A nanobody against a DUF1508 domain-containing protein

The target, a DUF1508 domain-containing protein from Burkholderiales: MIVRFNIDPFEDGQFEYRVTHEGEDLFADAGLSGIEECIAAATDGLGRDAVAAEVAYKGIVSGTYALASLALVSAQIAEHALQTTTAIEEVSHTRDADS

The starting nanobody: QVQLQESGGGLVQAGGSLRLSCAASGGTSTMKAWAWFRQAPGKAREFAAGISDIIGKTDYEDSVKGRFTISRDNAKNTMYLQMNSLKPEDTAVYYCAAKRRGIEKAKDLEDNAEYWGKGTQVTVSS

A model of the two together, with the target as the first chain:
């Protein structure tokens, strides 16, 4: 199965994640130090049926990755997730300001 | 170093009750995933009950459903197993296992737990 890592800001610069499949919560955690730690912890907790994860930060999907990539390049995946969300938020603020 | 300490084992008559505790000490992190495993003489260790994450999803082995209840107290970093309607077949060493982060299936702690207790004996007499 392909799961989704739903990563969000949490209190005081911390982060939380929910791992979902077809809209159902599989497991979750909070109080993590960053997006990369969320990816690492969510990956470590996966059951045997998961083969890949879609990474979403603040509801914005940045990519779908095989388990090997989630384990080996979690820092690059986290940076891409942050950059993707930031770019979309900047476009949204610019369009609001022009309206 | 985090250590798990089981307590509450002992000898009890069939139909009786026991409450097991497993306390985590020696660290700063609350355990988010917990499980009880049990091993009867001459048998493989088997999953009995678990809590998989911060949401608190529970799971039970079929032979204990409705008789055993797992719970936790995050403030004390402690897990409990209430065992009711005990049978001679429940006689085993009960081990607690724990992990600092959540896991999809608590039974997978057999291969993924960060910490294990030393075990507590439960003996149910006829």

The site spans a target strand from D25 to A30, a helix carrying A41, D44 and G45, and the loop that follows. In the binder's CDR2, D53 rests on target F27 and hydrogen bonds to the A28 backbone, while I54 and I55 cover A28. In CDR3, K99 pairs with target D44, R101 pairs with D29 and E37, and E104 lies against L26, F27 and G47. Numbering is sequential along each chain, not an antibody scheme. All structures and binding outcomes here are computed, not measured.

The first candidate is E104K, and predicted affinity decreases sharply. The glutamate packs between the target's strand and loop, hydrogen bonding to the backbones of G45 and G47. Lysine gives no reliable pose, perhaps because its side chain cannot accept a hydrogen bond.

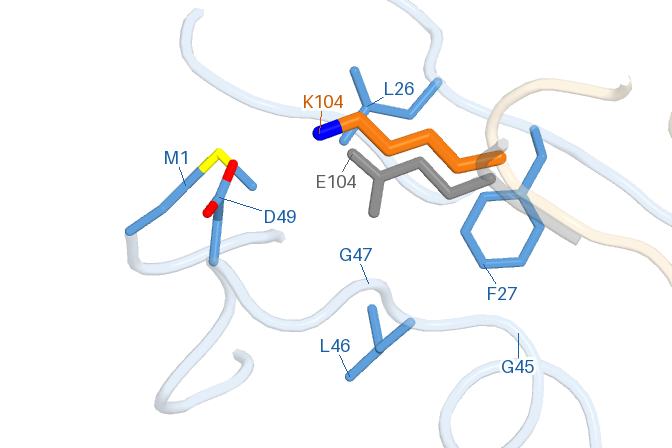
E104K near target L26, F27, G45 and G47, with the old side chain gray, the new one orange and the target blue. In every panel, a dashed line is a polar contact in that particular model; a bond that most other predictions lack is treated as absent in the text.

With D53E, the modelled interaction gets much weaker, and the binder finds no dependable position. Glutamate keeps the charge but adds a carbon, so the aspartate's bond to the target's A28 backbone probably depends on its exact reach.

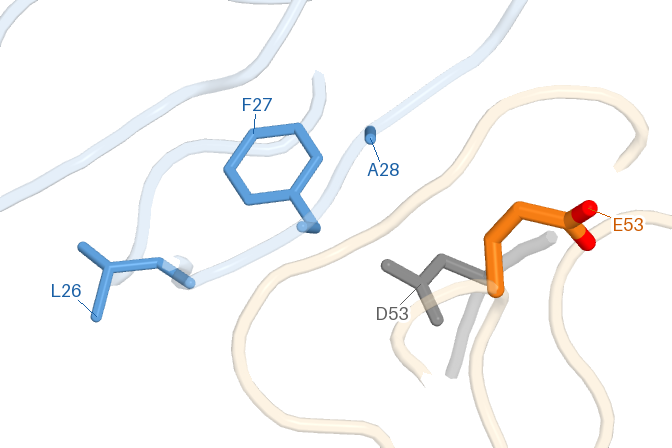
D53E beside target L26, F27 and A28.

I54M/G102L decreases predicted affinity. Both new side chains touch target D29, and binder K32 gains a salt bridge to it, but positions 54 and 55 leave A28 and D53 loses its hold on the strand. That retreat may outweigh the gains, though neither substitution can be blamed alone.

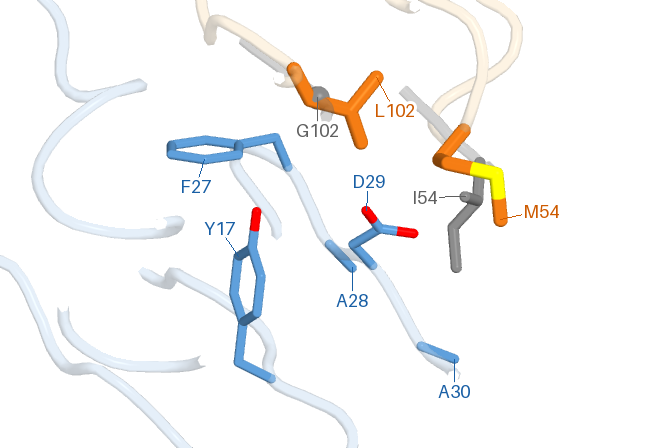
I54M/G102L with target Y17, F27, A28 and D29.

D53Y makes the modelled interaction far weaker. No trustworthy pose emerges, and a bulky ring seems unable to reproduce the aspartate's close fit to target F27 and A28.

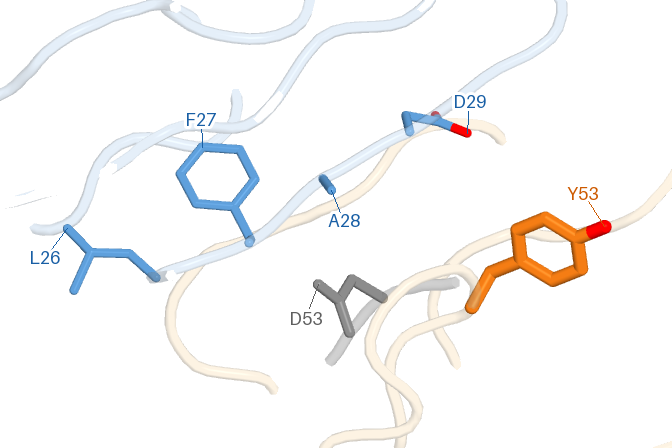
D53Y near target F27, A28 and D29.

For D53G/I55V, predicted affinity again decreases steeply, with the binder's placement uncertain. Glycine removes the side chain that bonds to target A28, and valine shortens one that covers it. The earlier results make position 53 the likelier cause.

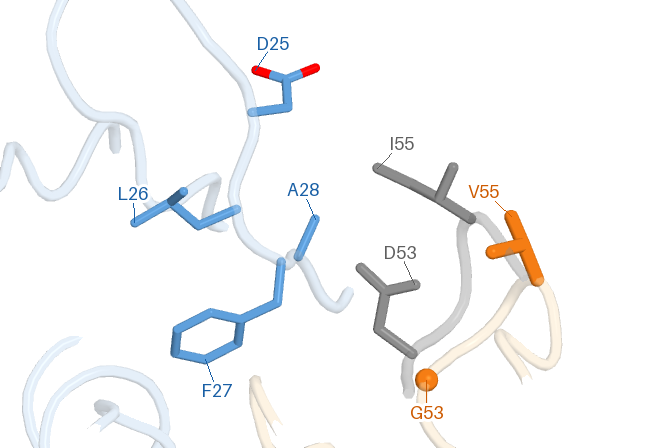
D53G/I55V along target D25 to A28.

D53Y/R101Y leaves the modelled interaction much weaker, without a credible pose. Tyrosine at 101 cannot form the arginine's salt bridges to target D29 and E37, but D53Y is damaging enough alone to hide any further cost.

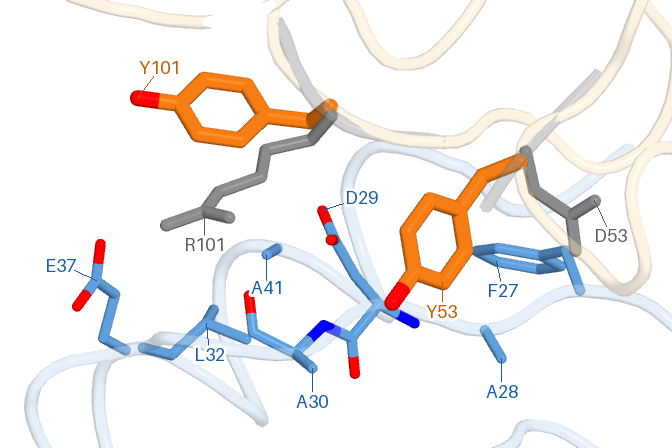
D53Y/R101Y overlaid on the earlier pose, near target F27, A28, D29 and E37.

D53I/E104Q brings a large decrease in predicted affinity and no settled complex. Isoleucine cannot make the side-chain bond to target A28, whereas glutamine keeps glutamate's shape and can still accept a hydrogen bond. The pair does not separate their effects.

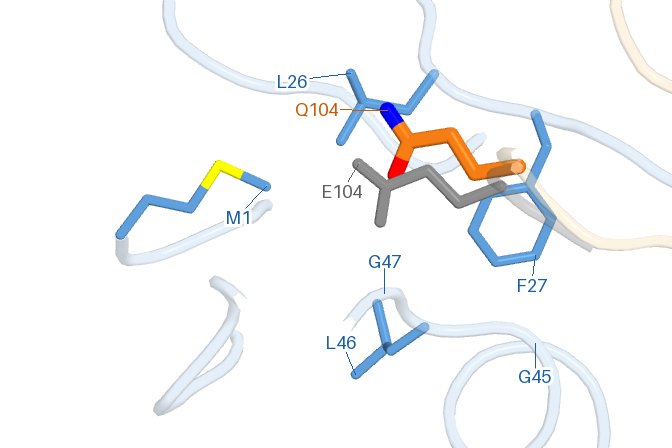
E104Q overlaid on the earlier pose, beside target L26, F27, G45 and G47.

With K32R, in CDR1, predicted affinity increases. The lysine only grazes target D29, while arginine packs against it and forms a salt bridge, plausibly helped by its longer reach and broad guanidinium group. Binder I54 also gains contact with target A30, and R101 with A41. This becomes the running best.

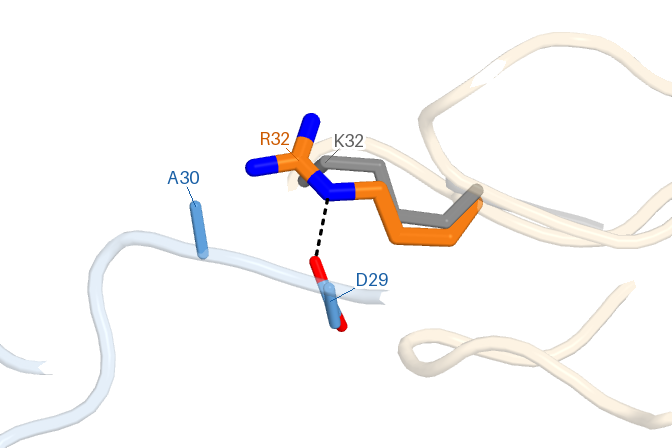
K32R with target D29 and A30.

On that background, D53I makes the modelled interaction much weaker. Isoleucine keeps no consistent contact with the target, and binder K57 loses a hydrogen bond to the target's L26 backbone. A hydrophobic side chain of similar size is apparently no replacement for the aspartate.

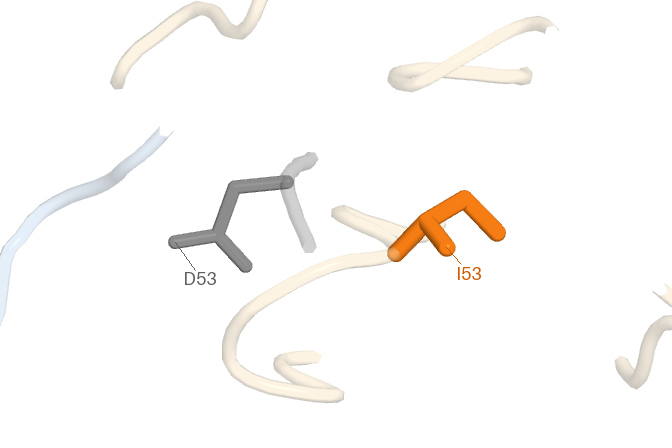
D53I, with the old binder overlaid on the new pose and no target residue near enough to draw.

Predicted affinity decreases greatly with R101Y/I103S. The pair removes the charge facing target D29 and E37 along with the hydrophobic side chain on G45. With no reliable pose, either loss could be responsible.

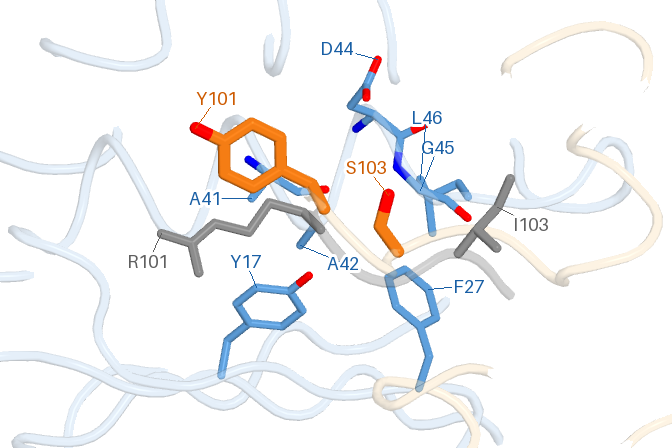
R101Y/I103S overlaid on the earlier pose, near target F27, A41, D44 and G45.

Under K105L/D108N, the modelled interaction gets far weaker and the docking becomes uncertain. In the running best, K105 pairs with target D49 and D108 with target R48. Neutralizing both may loosen CDR3 from that loop.

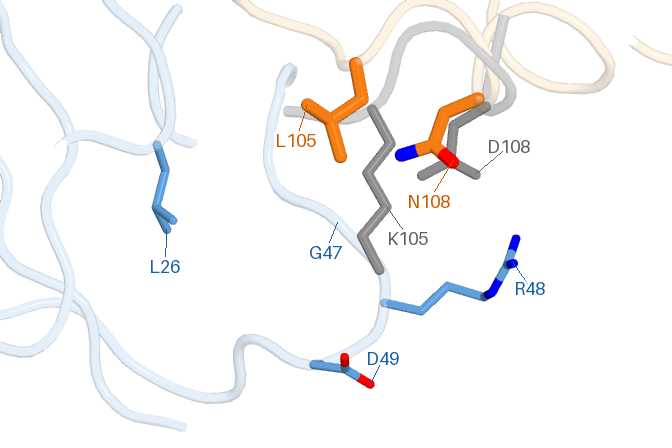
K105L/D108N overlaid on the earlier pose, by target G47, R48 and D49.

G102H sharply decreases predicted affinity. The glycine sits just off target Y17, F27, D29 and G45. Histidine yields no convincing pose, which suggests too little room for a large side chain.

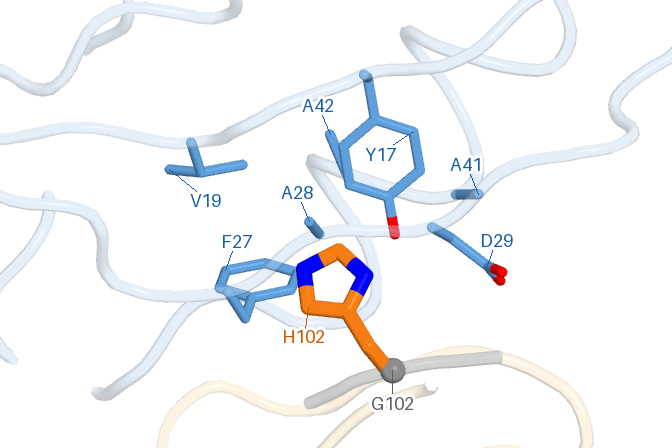
G102H overlaid on the earlier pose, among target Y17, F27, D29 and A41.

K99Y/E104L gives a much weaker modelled interaction, with no dependable pose. Tyrosine gives up the salt bridge to target D44, and leucine offers no polar tip to the backbone around G47. Either could explain the result.

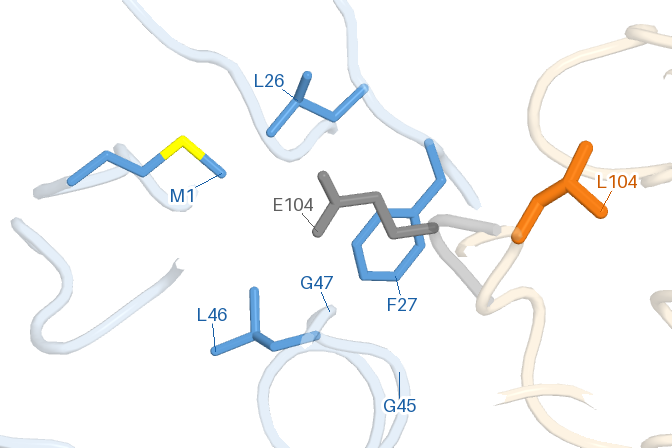
E104L overlaid on the earlier pose, near target L26, F27, G45 and G47.

For K99N/E104V, predicted affinity also decreases heavily, and the binder cannot be placed with confidence. These smaller residues give up the same charge at target D44 and the same polar reach toward G47, again without separating the two.

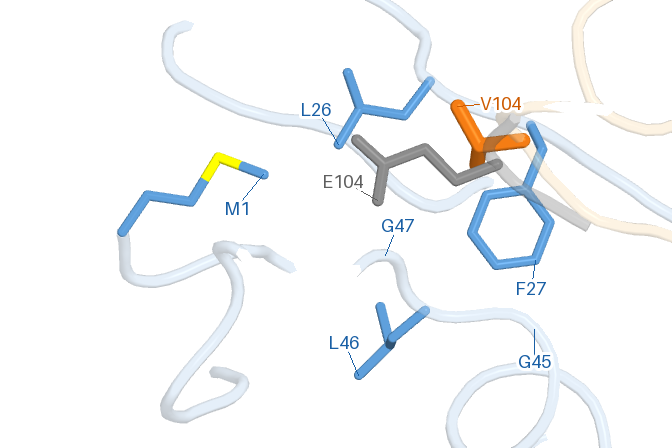
E104V overlaid on the earlier pose, with target L26, F27, G45 and G47.

With I55L/K105Y, the modelled interaction gets stronger. Leucine stays on target A28 and also reaches D25, while tyrosine trades the D49 salt bridge for packing on G47, where the lack of a side chain may leave room for a ring. Their individual shares are unknown, but lysine is evidently dispensable at 105. Both join K32R in the running best.

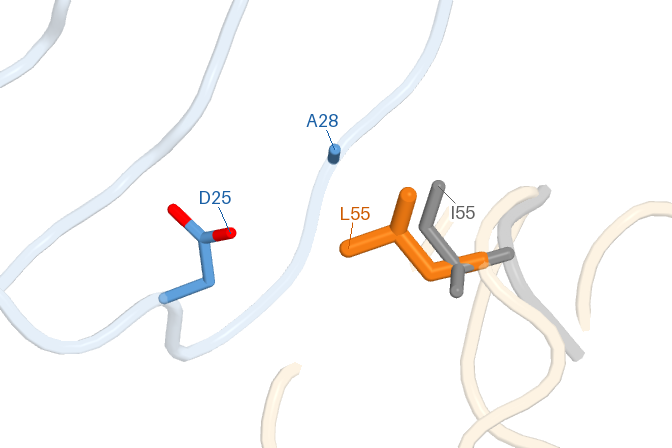
I55L beside target D25 and A28.

G102P/E104Q increases predicted affinity. Proline replaces the glycine's backbone hydrogen bond to target D29 with packing on F27 and D29, and its compact ring may also stiffen CDR3. Glutamine keeps the glutamate's contacts and adds target L46, while Y105 now packs and hydrogen bonds with D49. R101 loses its D29 salt bridge and its contacts with A30 and L32, so these appear expendable here. Neither substitution can take sole credit, and both enter the running best.

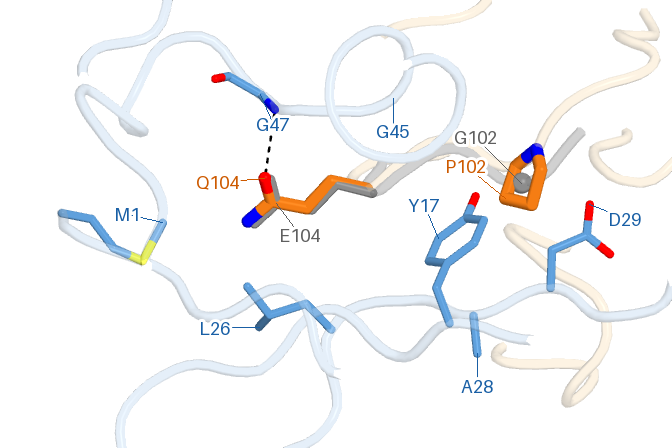
G102P/E104Q with target Y17, L26, D29, G45 and G47.

With D53E/I54D, the modelled interaction gets weaker. E53 makes no lasting contact, but D54 takes over its role, resting on target F27 and bonding to the A28 backbone. That may explain why the loss is milder than for D53E alone, although the background differs too. L55 loses its packing on target A28, and R32 its packing on D29.

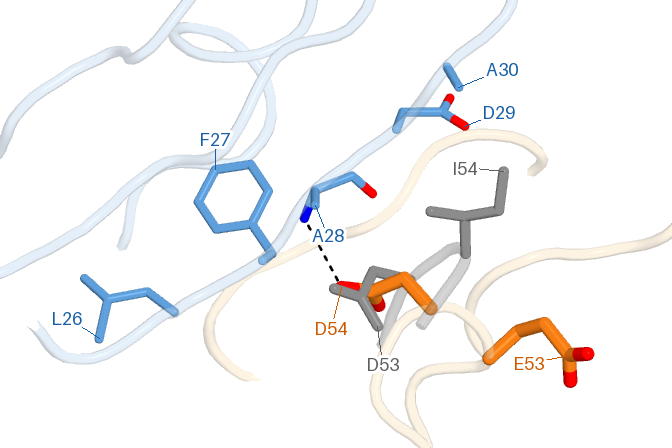
D53E/I54D along target L26 to A30.

L55F leaves predicted affinity essentially unchanged. Phenylalanine lies on target A28 just as leucine does, so the extra bulk seems to add nothing, and the running best keeps L55.

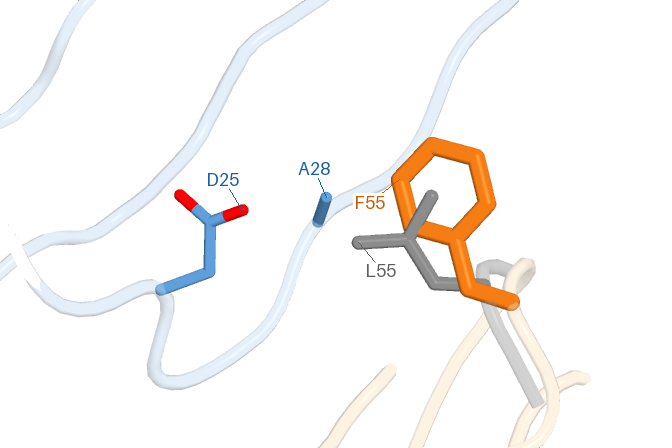
L55F next to target D25 and A28.

D53I/L55F makes the modelled interaction far weaker. F55 spreads across target D25 to A28, but I53 has no stable contact and I54 loses its backbone hydrogen bond to A28. Since L55F alone is neutral, the loss points to D53I.

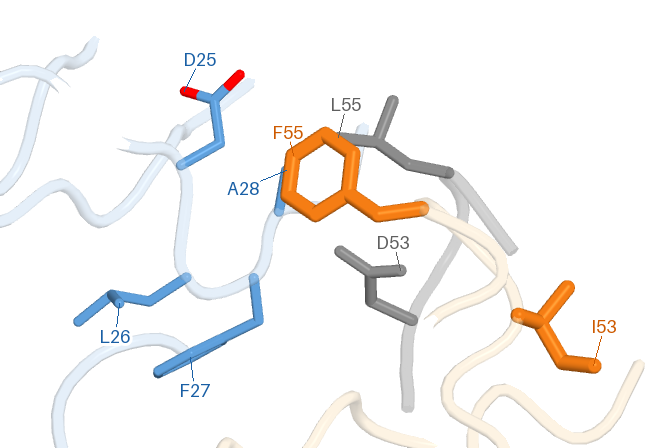
D53I/L55F with target D25, L26, F27 and A28.

The best design overall carries K32R/I55L/G102P/E104Q/K105Y. Its predicted affinity is far higher than that of the start, and its interface is modelled with confidence.

Its sequence is: QVQLQESGGGLVQAGGSLRLSCAASGGTSTMRAWAWFRQAPGKAREFAAGISDILGKTDYEDSVKGRFTISRDNAKNTMYLQMNSLKPEDTAVYYCAAKRRPIQYAKDLEDNAEYWGKGTQVTVSS

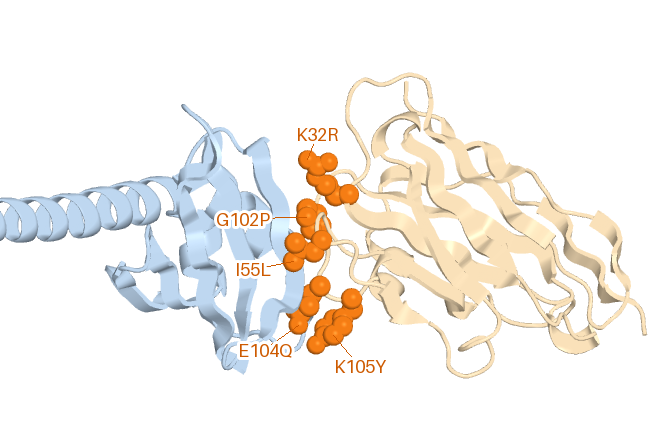
The final complex, with the target pale blue, the binder pale orange and the changed side chains as orange spheres.

The predictions favor a binder that meets this target's exposed backbone with well-placed polar groups and packs closely around them. The clearest preference is aspartate at binder position 53, against target F27 and A28, since every candidate that replaces it fares worse. Beside it, I54 and a leucine or phenylalanine at 55 cover A28, and K57 bonds to the L26 backbone. The target's acidic residues are met by arginine at 32, facing D29, and lysine at 99, facing D44, though K99 is never changed alone. The same caveat applies to R101, which ends up resting on target A41.

Further along CDR3, the models favor a compact residue at 102, proline or glycine, and glutamine or glutamate at 104 to bridge the target's strand and loop. Tyrosine at 105 fits over target G47 and D49. They argue against a large side chain at 102, lysine at 104, and candidates that strip the polar groups from 99 and 104 or the charges from 105 and 108 together.